# Side-chain replacements in an antibody Fv against a bacterial thioesterase

The target was a bacterial thioesterase: MFTQTMIAGWGDMDFNSHMRNTAYLDKSADSRMLFFAAHGFSAQEFARRRIGPVVRKDEVDYFREVNLLETIEVGLSLAGLSEDGSRFRLCNEFTRADGKPSARVISTGGWLDLAARKLIVPPEALLAAMRLLPRTDDFVALPSSV

The starting Fv, with heavy (HC) and light (LC) chains each numbered sequentially, was: VH: QVQLQESGPGLVKPSETLSLTCTVSGFSISRAVWHWVRQAPGKGLEWLGVIDYQGETLYNTPFTSRLTISVDTSKNQFSLKLSSVTAADTAVYYCARYGRHAFNHWGQGTLVTVSS VL: EIVLTQSPDFQSVTPKEKVTITCRASQSVDMVLHWYQQKPDQSPKLLIKHASELESGIPSRFSGSGSGTDFTLTINSLEAEDAATYYCQQLKSTRFTFGQGTKLEIK

Predicted structure:
């Protein structure tokens, strides 16, 4: 299980001093980039290859509030993948210190060749890393994007 | 395996700044939150503060004016500075990882003595 | 601030005895209470998280219970190696606090 512990900081709060909707998306992105980096795809490596992930759709369920400066756990799992890896659904689950769920973020996307501005099949090592993620109960096989 | 190692001077003069570094190996510092905890001789554990990979900090109330915790993700290290020390700051200082809902890894601790 | 008060401060114990240590919180911490063992001249070691979840590698003679404000750590058949100081710790609020500790010594 790939997980990360984070603090819900001052910049993450809404008017009511609860973690705002967009902060969940930002922290989900951080979680994913750390997973890729742990498997040889750092931001520098993405830049060197001139490729990157792109998100087309985010779906978020909110269950419980996160308070200012609360420590939270952020998990990463796979909610969908095409056979060639060109399309993915990545799931981040946010857990409060008491172990209860705060939110669930599912992002559907793919891989972009930044030079050519085209959707691509990811490098084989990146696809292999994606397949190491635990699957959600609602995992679905996806059609290719290419 | 995950290892945490405190380093820094073991003797600090009163009124000066206590400075320690924790070096993390076997685990990316960006994946957890990192704490300093101290223990005066013969006393209990005292939480000092926490930092995450983005530099968000929270300090225990008595230390908010004197304590600075910082992180250097490129070196996989985090650090503590405690200003204006007195003999009351003599303690074993531990760095610790908080993750999966608890303090699951600790450094071996380093004694810092505040004395003239 | 949430204050954790442990009882007793010190206990002299006999091997194979059942030992109970309590931790009382000044306000509810729900289930967000953890127990640590610290042997002399060693770093603390996690025993139990979320009041009752035994950490991997910890002997089954250790157990925890409670919720809200009243929590218990139990050692069901004390072994000599269990002589140590035990701390409870909470994170219901944003600030971490430890109990003052309970020292167990072998008679």
């Amino acid at each position: 299980m790939f997980t990360q512990t984070m603090i819900a900081g001052w910049g993450d709060m809404d008017f009511n001093s609860h973690m705002r909707n967009t902060a969940y998306l930002d922290k989900s992105a951080d979680s994913r980039m750390l997973f890729f980096a742990a498997h040889g795809f750092s931001a520098q490596e993405f830049a060197r290859r001139r490729i990157g992930p792109v998100v087309r759709k985010d779906e978020v369920d909110y269950f419980r509030e996160v308070n200012l400066l609360e420590t939270i756990e952020v998990g990463l799992s796979l909610a969908g993948l095409s056979e060639d890896g060109s399309r993915f659904r990545l799931c981040n689950e946010f857990t409060r210190a008491d172990g209860k769920p705060s939110a669930r973020v599912i992002s559907t996307g793919g891989w972009l060749d930044l030079a050519a501005r085209k959707l691509i099949v990811p490098p084989e090592a990146l696809l292999a890393a994606m397949r190491l993620l635990p699957r959600t109960d609602d995992f679905v096989a996806l059609p290719s994007s290419v | 395996q995950v290892q945490l190692q405190e380093s820094g001077p073991g003797l600090v003069k009163p009124s000066e700044t206590l400075s320690l570094t924790c070096t993390v190996s076997g685990f990316s510092i960006s994946r957890a939150v990192w704490h300093w905890v101290r223990q005066a001789p013969g006393k209990g554990l005292e939480w000092l503060g926490v930092i995450d990979y983005q530099g968000e900090t929270l300090y225990n109330t008595p230390f908010t004016s004197r304590l600075t915790i910082s992180v250097d993700t490129s070196k996989n290290q985090f650090s503590l500075k405690l200003s204006s020390v007195t003999a009351a700051d003599t303690a074993v200082y531990y760095c610790a990882r908080y993750g999966r809902h608890a303090f699951n890894h600790w450094g071996q601790g380093t004694l810092v003595t505040v004395s003239s | 601030e949430i204050v954790l008060t442990q009882s007793p401060d010190f206990q002299s114990v006999t091997p194979k005895e059942k030992v109970t240590i309590t931790c009382r919180a000044s306000q509810s911490v729900d289930m967000v209470l953890h127990w640590y063992q610290q042997k002399p001249d060693q770093s603390p070691k996690l025993l139990i998280k979320h009041a009752s979840e035994l950490e991997s590698g910890i002997p089954s003679r250790f157990s925890g219970s409670g919720s809200g404000t009243d929590f218990t750590l139990t050692i069901n058949s004390l072994e000599a190696e269990d002589a140590a100081t035990y701390y409870c710790q909470q994170l219901k609020s944003t600030r971490f606090t430890f109990g003052q500790g309970t020292k167990l010594e072998i008679k």

Every structure, and every gain or loss of binding, was a computational estimate rather than a measurement.

## HC Asp52 to Ser, HC Tyr98 to Val, LC Thr94 to Ser

In the starting design, the first template, HC Asp52 touched target Ile7 and hydrogen-bonded to its backbone, HC Tyr98 met target Thr71, and LC Thr94 met target Leu69. The replacements were predicted to strongly disfavor complex formation. No reliable binding geometry emerged; shortening all three side chains may have removed too much support.

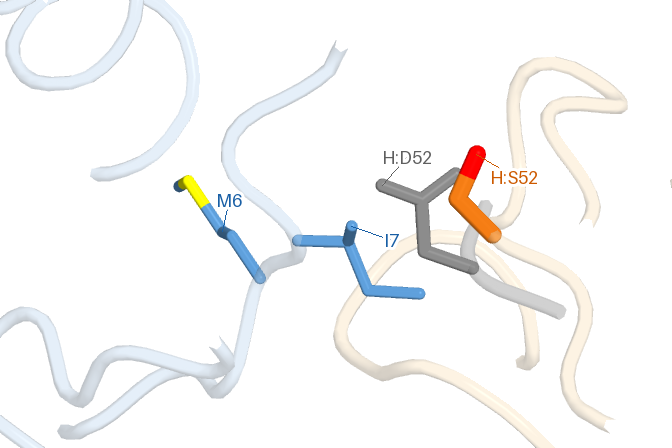
HC Asp52 to Ser, overlaid on the template's pose near target Met6 and Ile7, with the old side chain gray, the new orange and target residues blue. These views use one predicted model apiece and draw its polar contacts as dashes; a bond that most other predictions lack is treated as absent in the text.

## HC Arg31 to Phe, Ala32 to Asp, Asp52 to His

HC Arg31 lay against target Phe2 and hydrogen-bonded to the target backbone at Thr3 and Thr5. HC Ala32 grazed target Thr5, and HC Asp52 held target Ile7. This mutant was expected to bind far worse than the template. It could not be placed with confidence, perhaps because side-chain bonds to the target backbone were sacrificed.

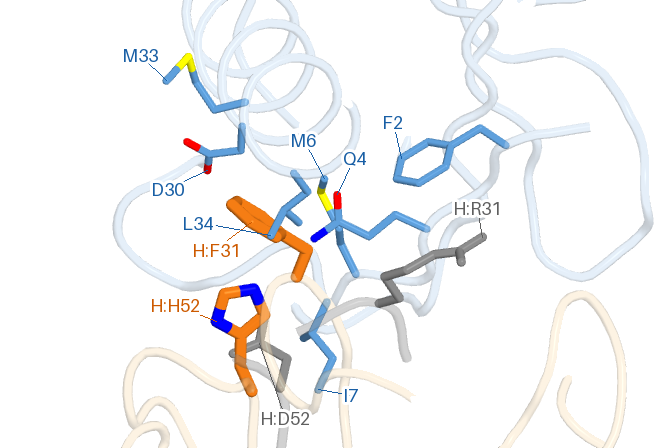
HC Arg31 to Phe and Asp52 to His, overlaid on the template's pose near target Phe2, Gln4 and Ile7.

## HC Arg31 to Phe, HC Asp52 to His, LC Lys92 to Leu

The same replacements of HC Arg31 and Asp52 accompanied one at LC Lys92, which had no consistent target partner. The computed verdict was severely destabilizing for binding. The pose was again uncertain. With HC Ala32 intact this time, suspicion fell on the shared pair.

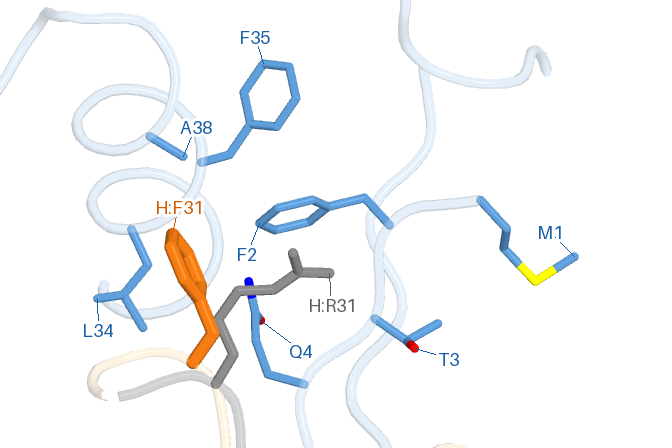
HC Arg31 to Phe beside target Phe2, Thr3, Gln4 and Leu34.

## HC Arg31 to Phe, HC Val33 to Met, LC Val32 to Ile

Besides HC Arg31, this mutant altered HC Val33, which rested on target Thr5, Met6 and Ile7, and LC Val32, which touched target Asp98. It was modelled as a much worse binder than the template. No dependable structure resulted. Keeping HC Asp52 was not enough; arginine loss or crowding by the larger residues could have been responsible.

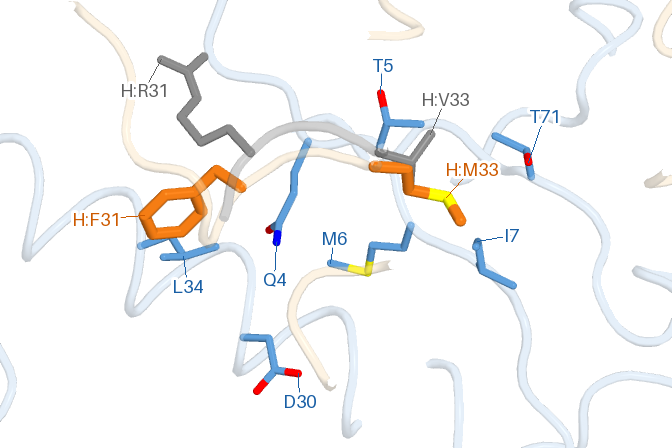
HC Arg31 to Phe and Val33 to Met, overlaid on the template's pose along target Gln4 through Ile7.

## HC His101 to Phe

HC His101 contacted target Glu73 and hydrogen-bonded to it through its own main chain. In the prediction, phenylalanine seemed to favor complex formation, and this mutant became the template. HC Phe101 kept both interactions and also reached target Thr95, Ala97 and Gly99, while LC Thr94 gained contact with target Glu70. The larger, nonpolar ring probably covered this strand and loop more fully.

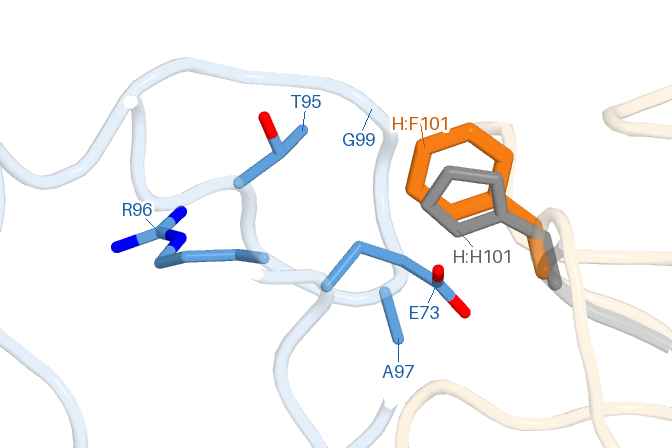
HC His101 to Phe among target Glu73, Thr95, Ala97 and Gly99.

## HC Arg31 to Ser, Gln54 to Tyr

HC Arg31 now touched target Phe2 and Gln4 and retained its hydrogen bonds, whereas HC Gln54 only brushed target Lys27 and Asp30. The double mutant was predicted to bind far worse than the template. Its placement was unresolved. Serine plausibly lacked arginine's reach, although the tyrosine could also have contributed.

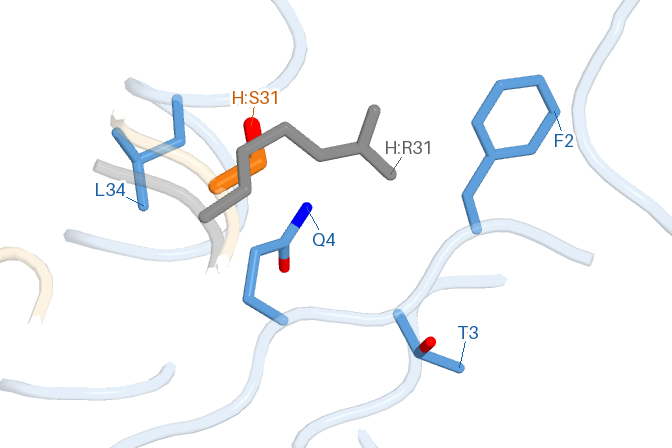
HC Arg31 to Ser near target Phe2, Thr3 and Gln4.

## LC Thr94 to Val, Phe96 to Tyr

LC Thr94 lay against target Leu69 and Glu70; LC Phe96 made no lasting contact. The pair was computed to stabilize binding and was carried forward. LC Val94 preserved threonine's contacts, and LC Tyr96 hydrogen-bonded to target Thr71, although HC Phe101 lost its hold on target Glu73. The added hydroxyl offered a plausible explanation, but neither replacement was tested alone.

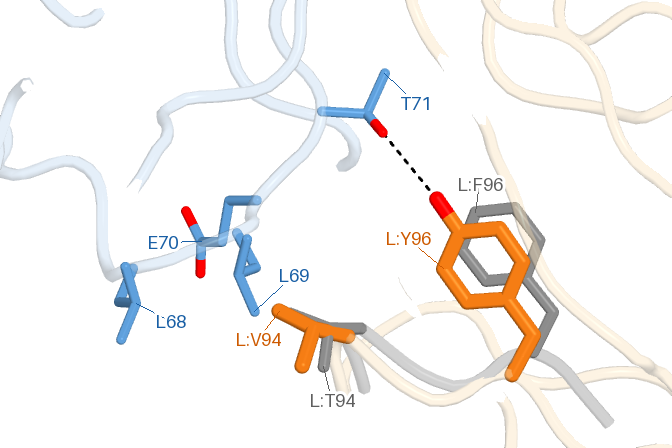
LC Thr94 to Val and Phe96 to Tyr beside target Leu69, Glu70 and Thr71.

## LC His50 to Lys

LC His50 hydrogen-bonded to the backbone of target Ala97 and leaned on target Asp98. The lysine mutant was a far worse predicted binder than the template. LC Lys50 merely skimmed target Ala97 through Gly99, and LC Val94 lost target Glu70. Histidine's compact shape and directed hydrogen bond apparently suited this loop better than a flexible positive charge, despite the nearby aspartate.

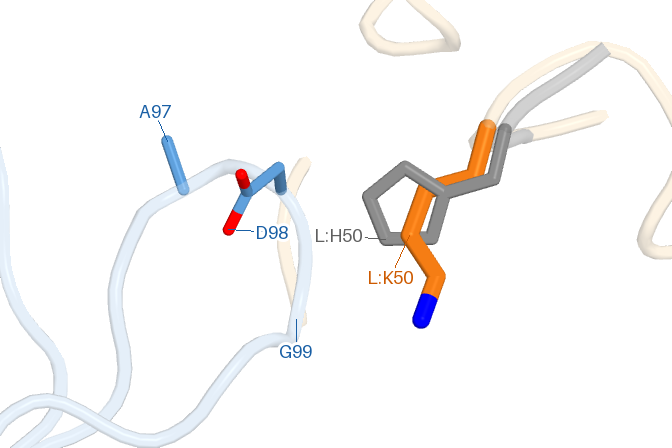
LC His50 to Lys at target Ala97, Asp98 and Gly99.

## HC Arg31 to Tyr, HC Ile51 to Met, LC His50 to Ala

HC Arg31 bonded to the target backbone and touched target Phe2 and Leu34, HC Ile51 grazed target Ile7, and LC His50 held target Ala97 and Asp98. The replacements were computed to weigh heavily against complex formation. No trustworthy pose was obtained, possibly because hydrogen bonds to two separate target segments were removed together.

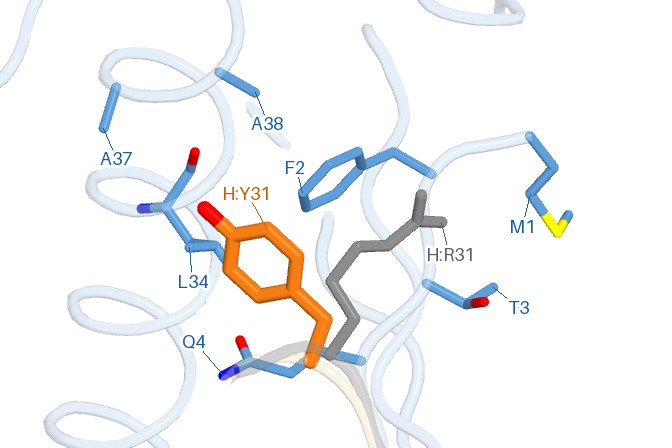
HC Arg31 to Tyr, overlaid on the template's pose near target Phe2, Thr3 and Leu34.

## HC Asp52 to Trp, Gly99 to His

HC Asp52 still held target Ile7, while HC Gly99 had no regular partner. Binding was predicted to be far weaker than the template's. HC Trp52 touched target Met6 and Ile7 but bonded to the backbone of target Thr5 instead. HC His99 hydrogen-bonded to target Thr3 and Thr5, HC Phe101 regained target Glu73, and HC Glu56 lost target Ile7. These mostly added contacts did not explain the decline.

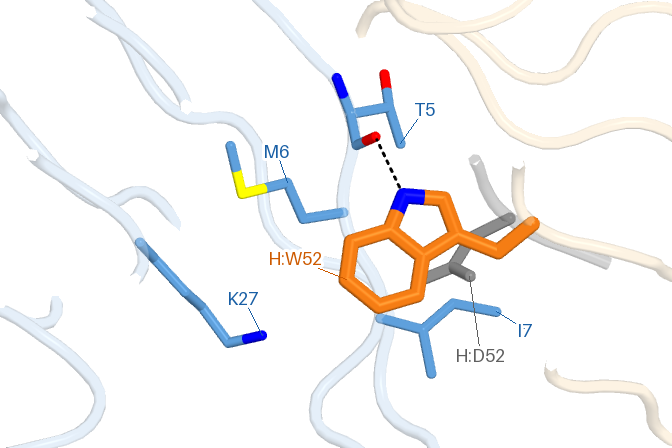
HC Asp52 to Trp beside target Thr5, Met6 and Ile7.

## HC Thr57 to Met, LC Val94 to Phe

HC Thr57 lightly touched target Leu69, and LC Val94 met target Leu69 and Glu70. The modelled effect on binding was destabilizing. HC Met57 found no stable partner, and LC Phe94 retained only target Leu69. HC Tyr53 shifted its packing from target Met6 and Asp30 to Leu34, and HC Val33 reached target Thr71, suggesting that added bulk had disturbed the wider fit.

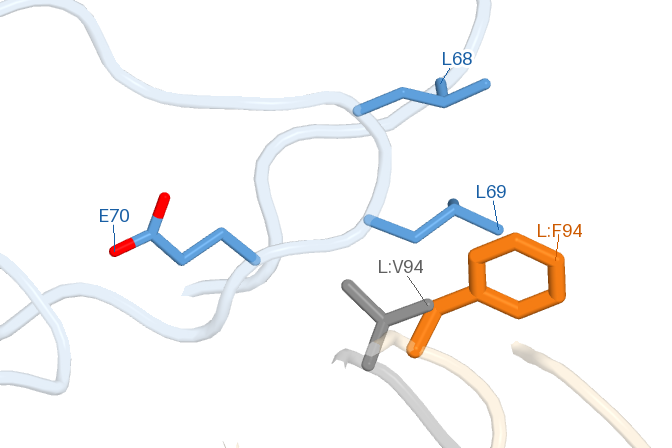
LC Val94 to Phe near target Leu68, Leu69 and Glu70.

## HC Glu56 to Ile, HC Gly99 to Glu, LC Arg95 to Pro

HC Glu56 contacted target Ile7 and Gly9; neither HC Gly99 nor LC Arg95 consistently reached the target. This mutant was a better predicted binder than the template and succeeded it.

HC Ile56 touched only target Ile7, LC Pro95 remained unengaged, and HC Glu99 sat near the likewise negative target Glu73. HC Gln54 gained hydrogen bonds to target Lys27 and the Ile7 backbone, and HC Tyr53 reached target Gln4, while LC Val94 lost its contacts. Nonpolar pairing of the isoleucines and the new bonds may have outweighed the repulsion, but no single replacement could be credited.

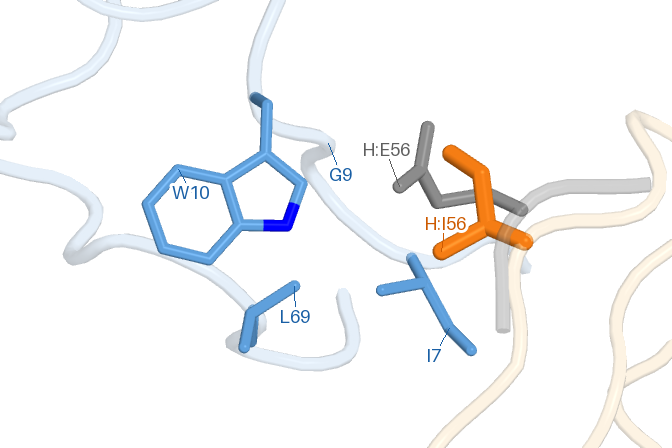
HC Glu56 to Ile near target Ile7, Gly9 and Leu69.

## HC Tyr53 to Leu

HC Tyr53 rested on target Gln4 and Met6 and hydrogen-bonded to target Asp30. Leucine was predicted to disfavor complex formation sharply. The mutant had no well-defined pose. Leucine offered neither a flat ring nor a hydroxyl, so hydrophobicity alone seemed insufficient here.

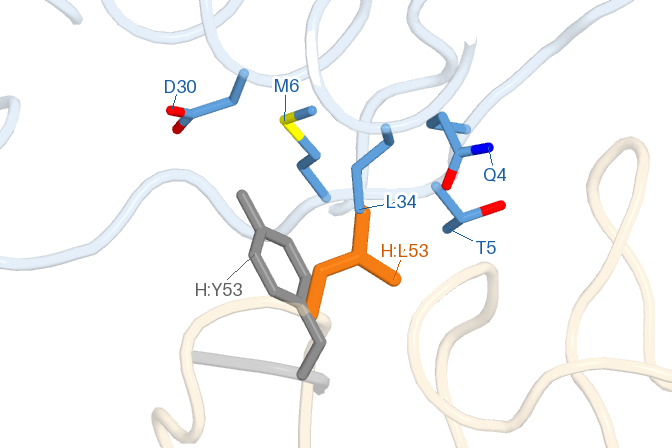
HC Tyr53 to Leu among target Gln4, Met6 and Asp30.

## HC Asp52 to Trp, Glu99 to Thr

HC Asp52 bonded to the backbone of target Ile7, and HC Glu99 lay near target Glu73. The mutant was expected to bind worse than the template. HC Thr99 removed the like-charge pairing, and HC Arg100 and Phe101 gained contacts with target Glu73. However, HC Trp52 again bonded to the target backbone at Thr5, while HC Ser30, Val33 and Val50 lost target Leu34, Met6 and Ile7, respectively. Both tryptophan mutants fell behind, suggesting that the bulky ring fitted poorly.

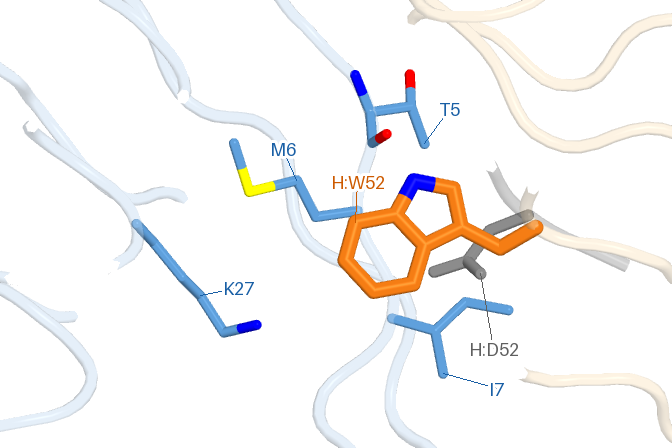
HC Asp52 to Trp near target Thr5, Met6, Ile7 and Lys27.

## The resulting design and the target's preferences

The best design combined HC Ile56, Glu99 and Phe101 with LC Val94, Pro95 and Tyr96. It had a confidently modelled interface and was predicted to bind far better than the start.

Its sequence was: VH: QVQLQESGPGLVKPSETLSLTCTVSGFSISRAVWHWVRQAPGKGLEWLGVIDYQGITLYNTPFTSRLTISVDTSKNQFSLKLSSVTAADTAVYYCARYERFAFNHWGQGTLVTVSS VL: EIVLTQSPDFQSVTPKEKVTITCRASQSVDMVLHWYQQKPDQSPKLLIKHASELESGIPSRFSGSGSGTDFTLTINSLEAEDAATYYCQQLKSVPYTFGQGTKLEIK

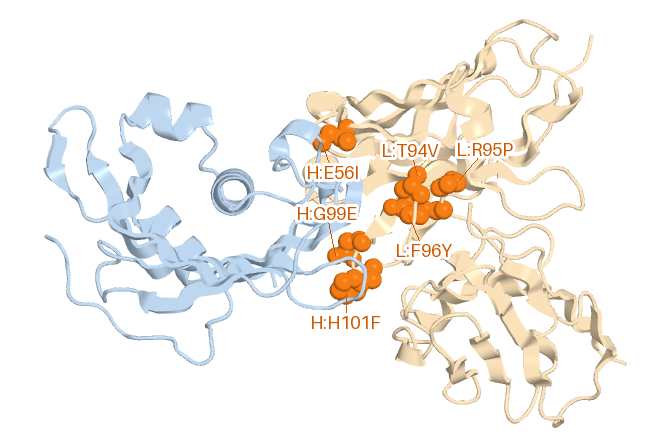
The final complex, with the target pale blue, the binder pale orange and side chains differing from the start as orange spheres.

The predictions favored hydrogen bonding to the target backbone between Thr3 and Ile7, through a long arginine at HC 31 and a compact aspartate at HC 52, although neither was replaced alone. Aliphatic HC Val33, Val50 and Ile56 surrounded target Ile7. Single replacements gave the clearest preferences: tyrosine at HC 53, bonding to target Asp30; phenylalanine at HC 101, covering target Thr95, Ala97 and Gly99; and histidine at LC 50, bonding to the backbone of target Ala97.

Positively charged HC Arg100 formed a salt bridge with target Glu73, perhaps offsetting HC Glu99. LC Val94 and Tyr96 were favored together, though neither featured among the final contacts. The predictions argued against exchanging the hydrogen-bonding residues for the alternatives tried, and against combinations placing large rings at HC 52 or LC 94, even when new contacts appeared.